The surface that the binder covers lies on helices of the target, an ABM domain-containing protein from Methanospirillum. It combines a strongly acidic stretch, rich in glutamates, with a few greasy side chains between them and a second patch carrying histidines, an asparagine, a valine and a tryptophan. The binder is an 85-residue minibinder.

Target sequence: MSMLVVIAECRILPDHWQEFEEEMEIITELVKSESGCLRYDTTTSIEEPGLFYIIEEWESKEHFNAHLKTPHMVNHKNVAATWAAKPVRLSLYEVLTIQHIEI

Starting binder sequence: MKRARFVFIRMPDGSLKIISKRATEKNVRRAERIAREIEERGGLEDLSLEELEEIARKYLDEPFRITVRRSASGVLELKVELEDE

Folding the sequences together gives this model.
């Protein structure tokens, strides 16, 4: 069973940056409570204002698919679509393992 | 510069979660007391805006504004924002 890394590339309209950031605080708590969620972090690009990357790690693709069907993700997606300058781009990486090392 | 704020949401497991960034220890304690009294009085779902404001006023010295809404994720959100004097 492969683990899944997901990177969501979100470009948000300037009028909605604060709303997006505040909403991501809420949705992150909900997502972190889901089965199989290993990581769910929202980051911002230093070089491109309004560009956010959401970095996700899931125990399996099945867990990620279930995540997409949760009421909170369905609701969030519908509202967040009105804030986005472009469709959100998801990159899915199926990996054998994830190894954390310190340097 | 953002003013201090507390956000309270109902989690799927039934717990009331407090979200606050860069919270001072004082602010964490105040938010916890507010959350406890909300739960004692029946929870976010059953209290009016007036009742929620009454609870918050017990623990906050500053002027504040409160809003209750459904967040984009569909959960009931109580936001308490503190205002400068």

The acidic stretch of the target runs from E21 to E29, with I26, I27 and L30 supplying the grease; the second patch includes H72, N75, H76, V79 and W83. The starting binder met the first with strands 1 and 2, where R5 and K21 paired with E25, K17 paired with E29, and V7, I9 and I19 covered I26. The loop at A72 and S73 reached E23 and the second patch. Structures and effects on binding alike are computational calls, read from how a structure prediction model judged the interface, and none was measured.

The first trial joined R5K on strand 1 to A72K in the loop before strand 4. R5 had formed a salt bridge with target E25, while A72 bonded through its backbone to E23 and H76 and touched E23 and V79. With R5K and A72K in place, binding to the target was predicted to be weaker than for the parent sequence. K5 held no steady contact, although K72 found E19 and lay against V79 and W83. Probably the new salt bridge did not repay what the small alanine and R5 had provided.

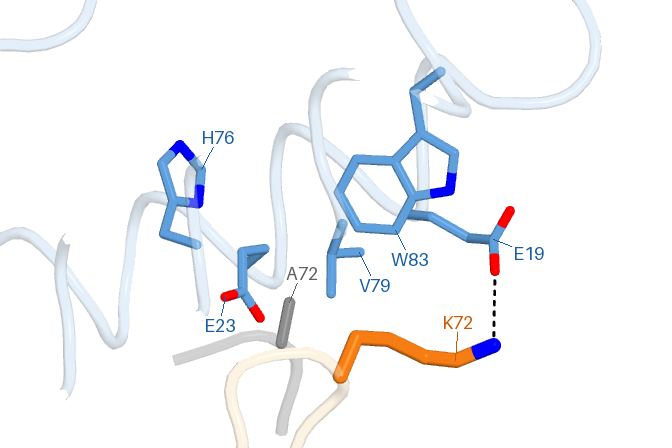
A72K in close-up, with the old side chain gray, the new one orange and target residues E19, E23, H76, V79 and W83 blue. These views use one predicted model apiece and draw its polar contacts as dashes; only those that persist from model to model count as bonds in the text.

The second trial paired K2R, near the start of the chain, with S71R at the end of strand 3. K2 had no steady contact, and S71 only grazed target E23 and I26. Modeling suggested that, upon K2R and S71R, the binder lost much of its affinity for the target. The model could not place the new interface with confidence, so no contacts can be read; bulk at position 71 may have been hard to accommodate.

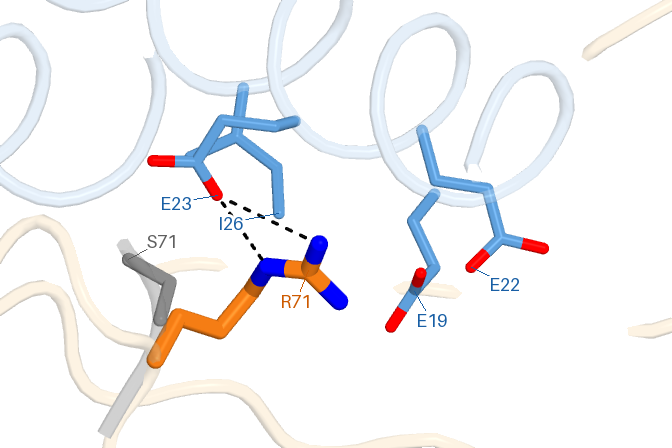
S71R in close-up, with target residues E19, E22, E23 and I26.

The third trial combined I19Y on strand 2 with A72S in the loop. I19 had covered target E25, I26 and E29, and A72 had its bonds to E23 and H76. Together, the I19Y and A72S changes were predicted to decrease the binder's affinity for the target sharply. Again the placement was uncertain. The larger, more polar tyrosine may have suited the spot beside I26 poorly, but the serine could equally be at fault.

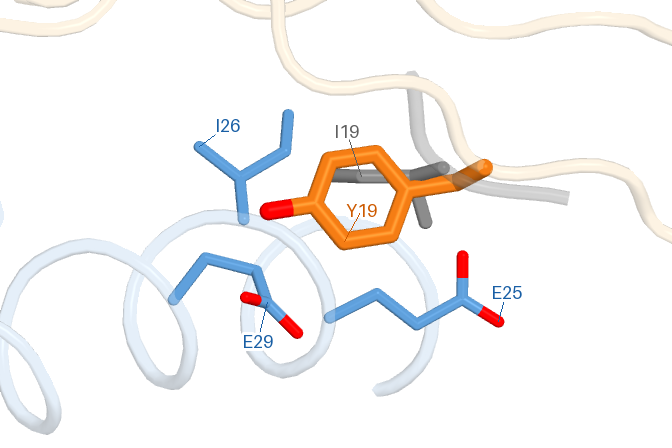
I19Y laid onto the earlier design's pose, with target residues E25, I26 and E29.

In the fourth trial, I9V on strand 1 came with K17N on strand 2. I9 had rested on target I26, and K17 had paired with E29. The I9V and K17N form of the binder was predicted to grip the target less tightly than the parent sequence. The whole pose shifted: V9 now met L30, N17 held nothing steady, and I19 let go of E25 and I26, while R69 moved to E25 and I26. A likely factor is that neutral asparagine cannot replace lysine's charge pairing with E29.

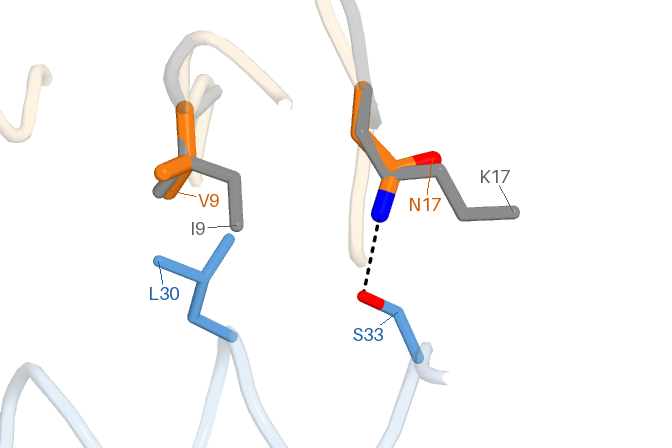
I9V and K17N, with the old binder laid onto the new pose and target residues L30 and S33.

The fifth trial returned to position 17 with K17W, alongside S71I on strand 3. K17 still had its salt bridge to target E29, and S71 its light touch on E23 and I26. With K17W and S71I in place, binding to the target was predicted to be much weaker than for the parent sequence. No reliable interface emerged. Tryptophan, like asparagine, lacks the positive charge that E29 favors, which may have contributed.

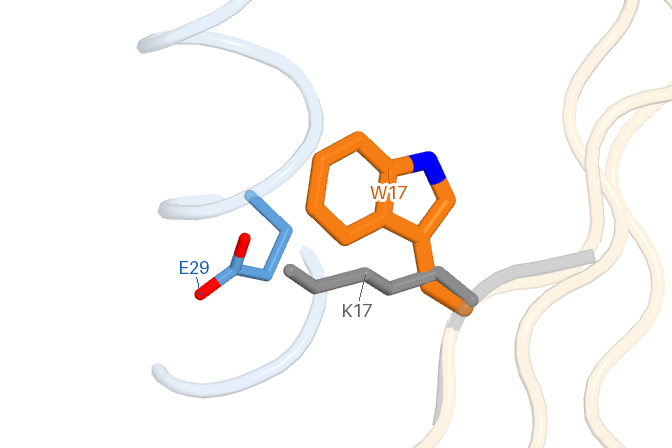
K17W laid onto the earlier design's pose, with target residue E29.

The sixth trial put K21R on strand 2 and A23V in the loop after it. K21 had formed a salt bridge with target E25; A23 touched nothing steadily. Modeling suggested that, upon K21R and A23V, the binder gained affinity for the target. R21 kept the salt bridge and also lay against E25, V23 stayed clear of the target, and K2 picked up a salt bridge with E21. Arginine's larger charged group probably suits this acidic surface. Both edits were carried forward into the parent sequence.

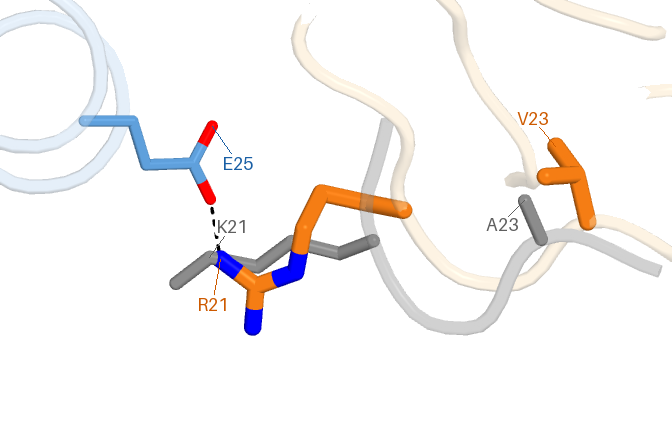
K21R and A23V in close-up, with target residue E25.

The seventh trial tested S71G with V75D on strand 4. S71 had only brushed target E23 and I26, whereas V75 covered L30. Together, S71G and V75D were predicted to decrease the binder's affinity for the target by a large margin. The model offered no trustworthy placement. A charged aspartate is an unlikely partner for greasy L30, though the glycine was never tested apart from it.

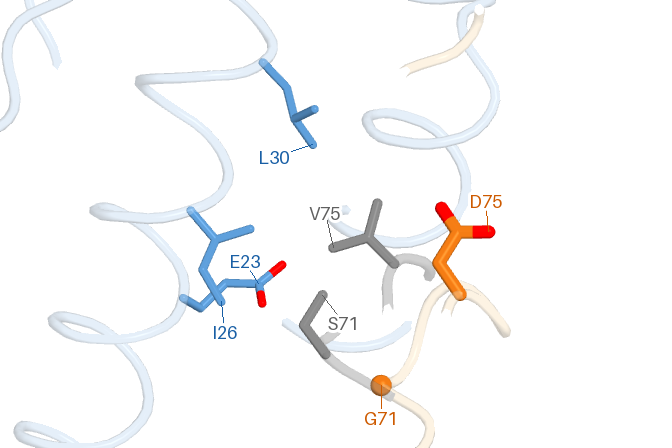
V75D and S71G in close-up, with target residues E23, I26 and L30.

The eighth trial joined A72G to E77S on strand 4. A72 now touched target W83 as well as E23 and V79, besides its backbone bonds, and E77 lay over I26. The A72G and E77S form of the binder was predicted to grip the target far less tightly than the parent sequence. G72 kept only the backbone bond to E23, S77 hardly met I26, and V7 and I19 lost I26 too. Glycine has no side chain to fill the space, a plausible part of the loss.

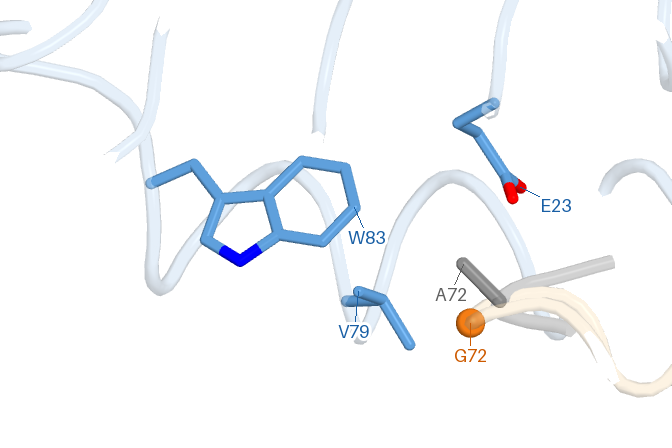
A72G in close-up, with target residues E23, V79 and W83.

The ninth trial changed two neighbors in the loop, A72T and S73N. A72 had the contacts just described; S73 bonded to target E23 and N75 and rested on H72. With A72T and S73N in place, binding to the target was predicted to be much weaker than for the parent sequence. T72 and N73 each bonded to E23 through their side chains, but the backbone bonds to E23, N75 and H76 were gone. The added bulk may have disturbed the loop's close fit.

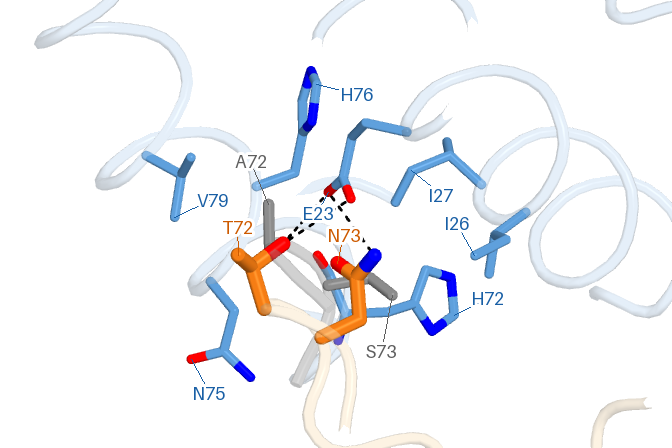
S73N and A72T in close-up, with target residues E23, I26, I27, H72, N75, H76 and V79.

The tenth trial set R5Q on strand 1 beside A72R in the loop. R5 had its salt bridge with target E25, and A72 its snug place against E23, V79 and W83. Modeling suggested that, upon R5Q and A72R, the binder lost much of its affinity for the target. The interface could not be placed reliably. Neutral glutamine cannot pair its charge with E25, which may explain some of the drop.

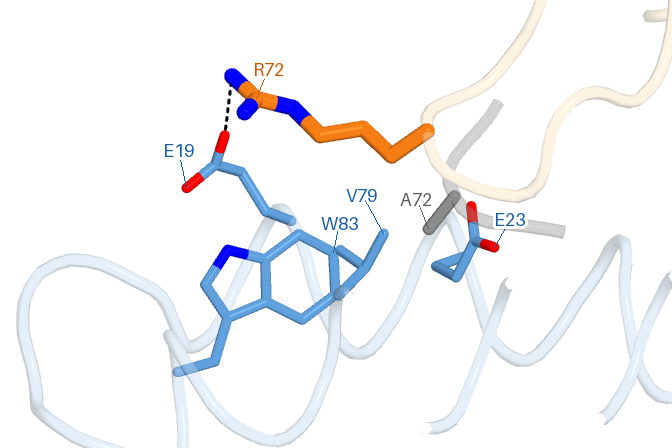
A72R in close-up, with target residues E19, E23, V79 and W83.

The eleventh trial coupled I19F on strand 2 with G74K at the start of strand 4. I19 had covered target I26 and E29, and G74 only skimmed N75. Together, I19F and G74K were predicted to decrease the binder's affinity for the target sharply. With no dependable pose, the two cannot be told apart; lysine's long side chain may simply have been too large where glycine had sat.

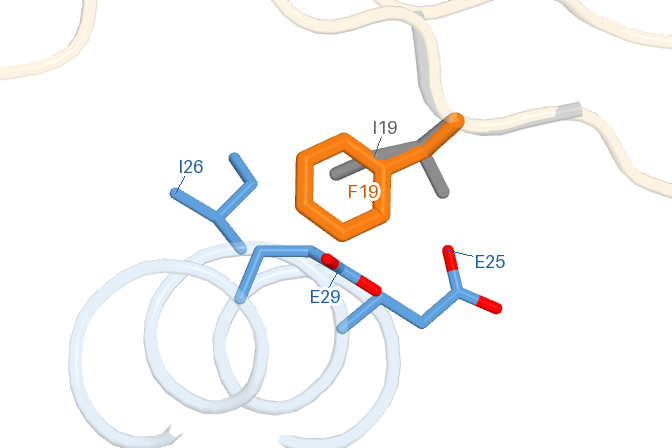
I19F laid onto the earlier design's pose, with target residues E25, I26 and E29.

The twelfth trial made S73A in the loop and D84N near the end of the chain. S73 had bonded to target E23 and N75 and rested on H72, while D84 touched nothing. The S73A and D84N form of the binder was predicted to grip the target more tightly than the parent sequence. A73 kept its backbone bond to N75 but lost the others, N84 remained clear of the target, and R5 gained contact with E22. These contacts do not explain the gain. Both edits entered the parent sequence.

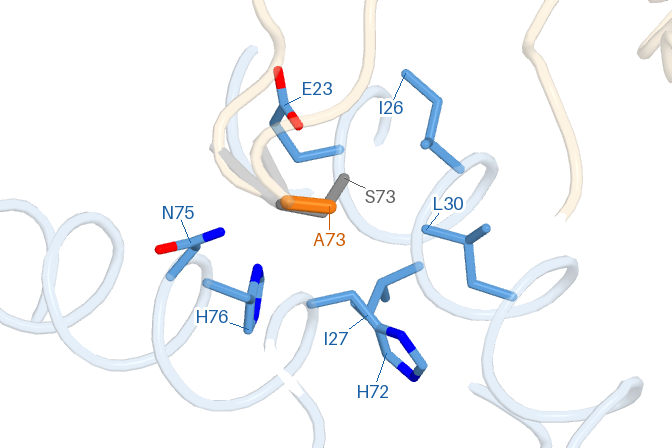
S73A in close-up, with target residues E23, I26, I27, L30, H72, N75 and H76.

The thirteenth trial paired M11A on strand 1 with A73L in the loop. M11 had covered target E29 and L30, and A73 held its backbone bond to N75. With M11A and A73L in place, binding to the target was predicted to be much weaker than for the parent sequence. No confident arrangement was found. Alanine is too short to replace methionine's greasy reach, and leucine may have crowded the loop.

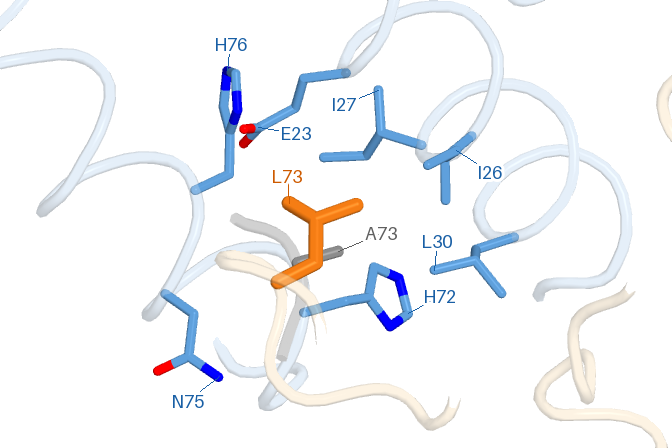
A73L in close-up, with target residues E23, I26, I27, L30, H72, N75 and H76.

The fourteenth trial removed two positive charges, through R21Y on strand 2 and R69M on strand 3. R21 had paired with target E25 and R69 with E23. Modeling suggested that, upon R21Y and R69M, the binder lost much of its affinity for the target. Y21 still lay against E25, but M69 held nothing, and the bond between A72 and H76 disappeared. Losing both charge pairs on so acidic a surface is the likely reason.

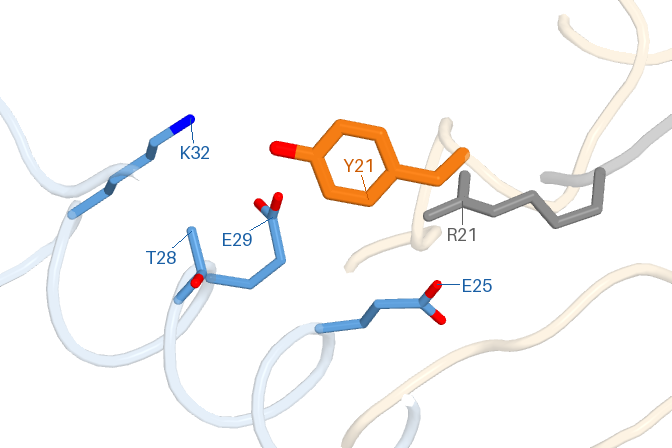
R21Y, with the old binder laid onto the new pose and target residues E25, T28, E29 and K32.

The fifteenth trial placed E77V on strand 4 and E83L near the end of the chain. E77 had rested on target I26 with its negative charge close to that of E23, and E83 touched nothing. Together, E77V and E83L were predicted to increase the binder's affinity for the target. V77 still covered I26 and L83 stayed free, while I9 and S71 gained contacts and R5, V7 and M11 each lost one. Relief from the like charge at E23 probably helped. The parent sequence took up both edits.

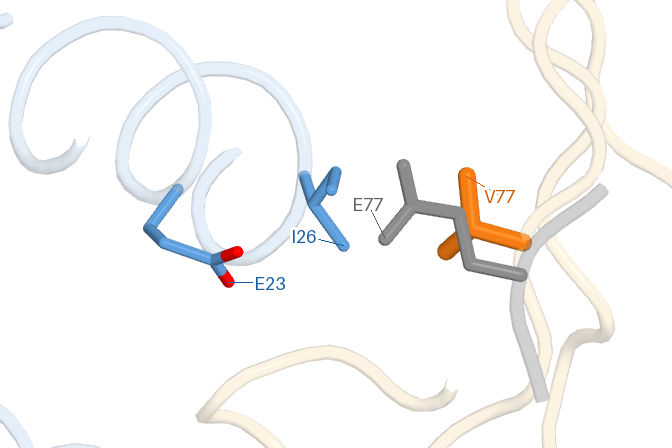
E77V in close-up, with target residues E23 and I26.

The sixteenth trial brought P12Y, in the loop after strand 1, together with I19F. P12 had sat on target L30, and I19 on E25 and E29. The P12Y and I19F form of the binder was predicted to grip the target less tightly than the parent sequence. Yet Y12 formed hydrogen bonds with H72 and lay against it, and F19 added I26 to its contacts. The visible contacts do not account for the loss.

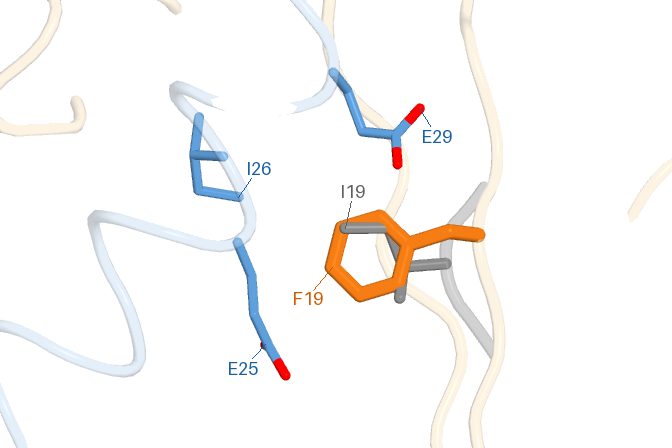
I19F in close-up, with target residues E25, I26 and E29.

The seventeenth trial tested R21I on strand 2 with V75S on strand 4. R21 had its salt bridge with target E25, and V75 covered L30. With R21I and V75S in place, binding to the target was predicted to be much weaker than for the parent sequence. I21 and S75 scarcely reached those same partners. The likely cause is a mismatch of character, with a greasy residue facing a charge and a polar one facing grease.

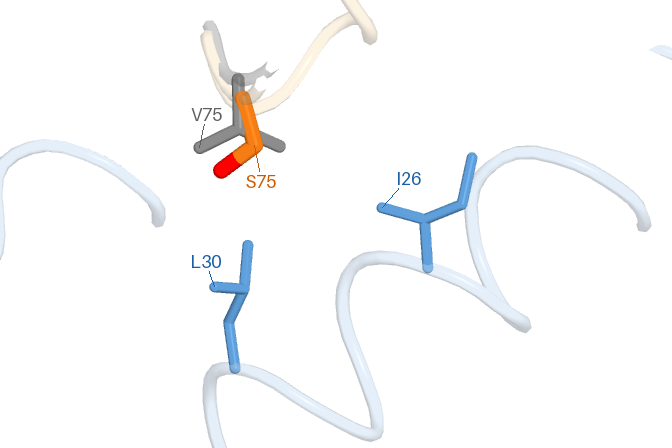
V75S in close-up, with target residues I26 and L30.

The eighteenth trial combined R5E on strand 1 with V77E, which restored the original glutamate on strand 4. R5 had paired with target E25, and V77 had covered I26. Modeling suggested that, upon R5E and V77E, the binder lost much of its affinity for the target. E5 held no steady contact and E77 hardly met I26, though I19 and A73 gained contacts elsewhere. Two new negative charges facing an acidic surface would be expected to repel it.

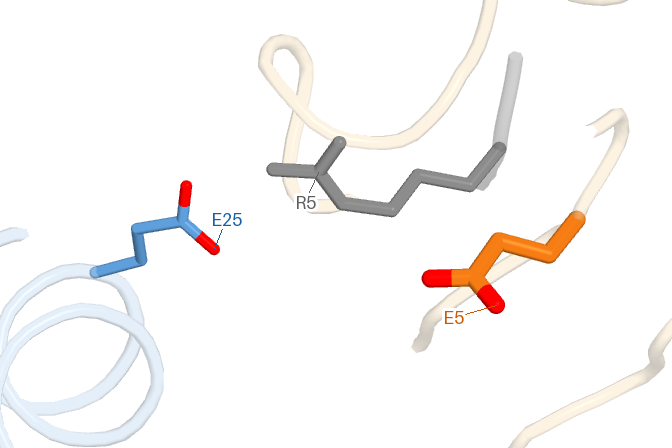
R5E in close-up, with target residue E25.

The best design overall was therefore the parent sequence left by the fifteenth trial, carrying K21R, A23V, S73A, D84N, E77V and E83L. Its predicted binding was far stronger than that of the starting binder, and its interface was modeled with confidence.

Final binder sequence: MKRARFVFIRMPDGSLKIISRRVTEKNVRRAERIAREIEERGGLEDLSLEELEEIARKYLDEPFRITVRRSAAGVLVLKVELLNE

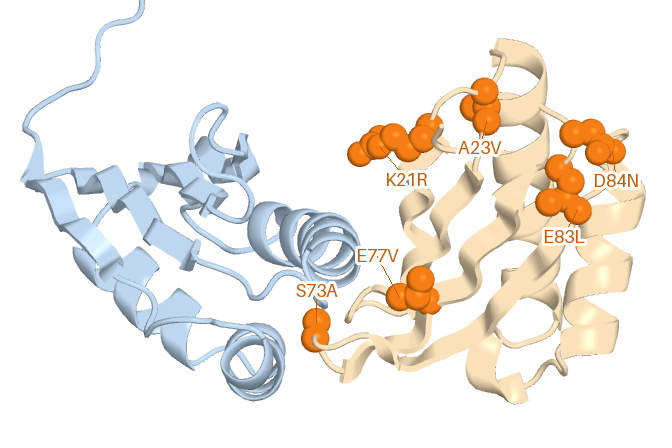
The whole final complex, with the target pale blue, the binder pale orange and the side chains that differ from the start shown as orange spheres.

What this target wants, as far as the predictions go, is positive charge over its glutamates and compact greasy side chains over I26 and L30. Every trial changed two residues, so each lesson about a single position remains tentative.

The predictions favor arginine at binder positions 5 and 21, facing target E25, and at 69, facing E23. Lysine served at 21 but was linked to a weaker result at 5, and uncharged or negative replacements at these positions always accompanied losses. Lysine at 17, opposite E29, also appears worth keeping.

On the greasy side, they favor isoleucine at 9 and 19, methionine at 11, and valine at 75 and 77. Aromatic residues at 19 never came with a gain, and polar or acidic ones at 75 came with large losses. At 77, valine seems preferable to glutamate or serine.

The loop needs small residues. Alanine at 72 outlasted glycine, serine, threonine, lysine and arginine, and alanine at 73 came with a gain where asparagine and leucine came with losses. Serine at 71 and glycine at 74 are best left alone, and proline at 12 looks safer than tyrosine. Above all, the predictions advise against adding negative charge to the binder's face or bulk to this loop, and a new hydrogen bond or salt bridge alone is no assurance of tighter predicted binding.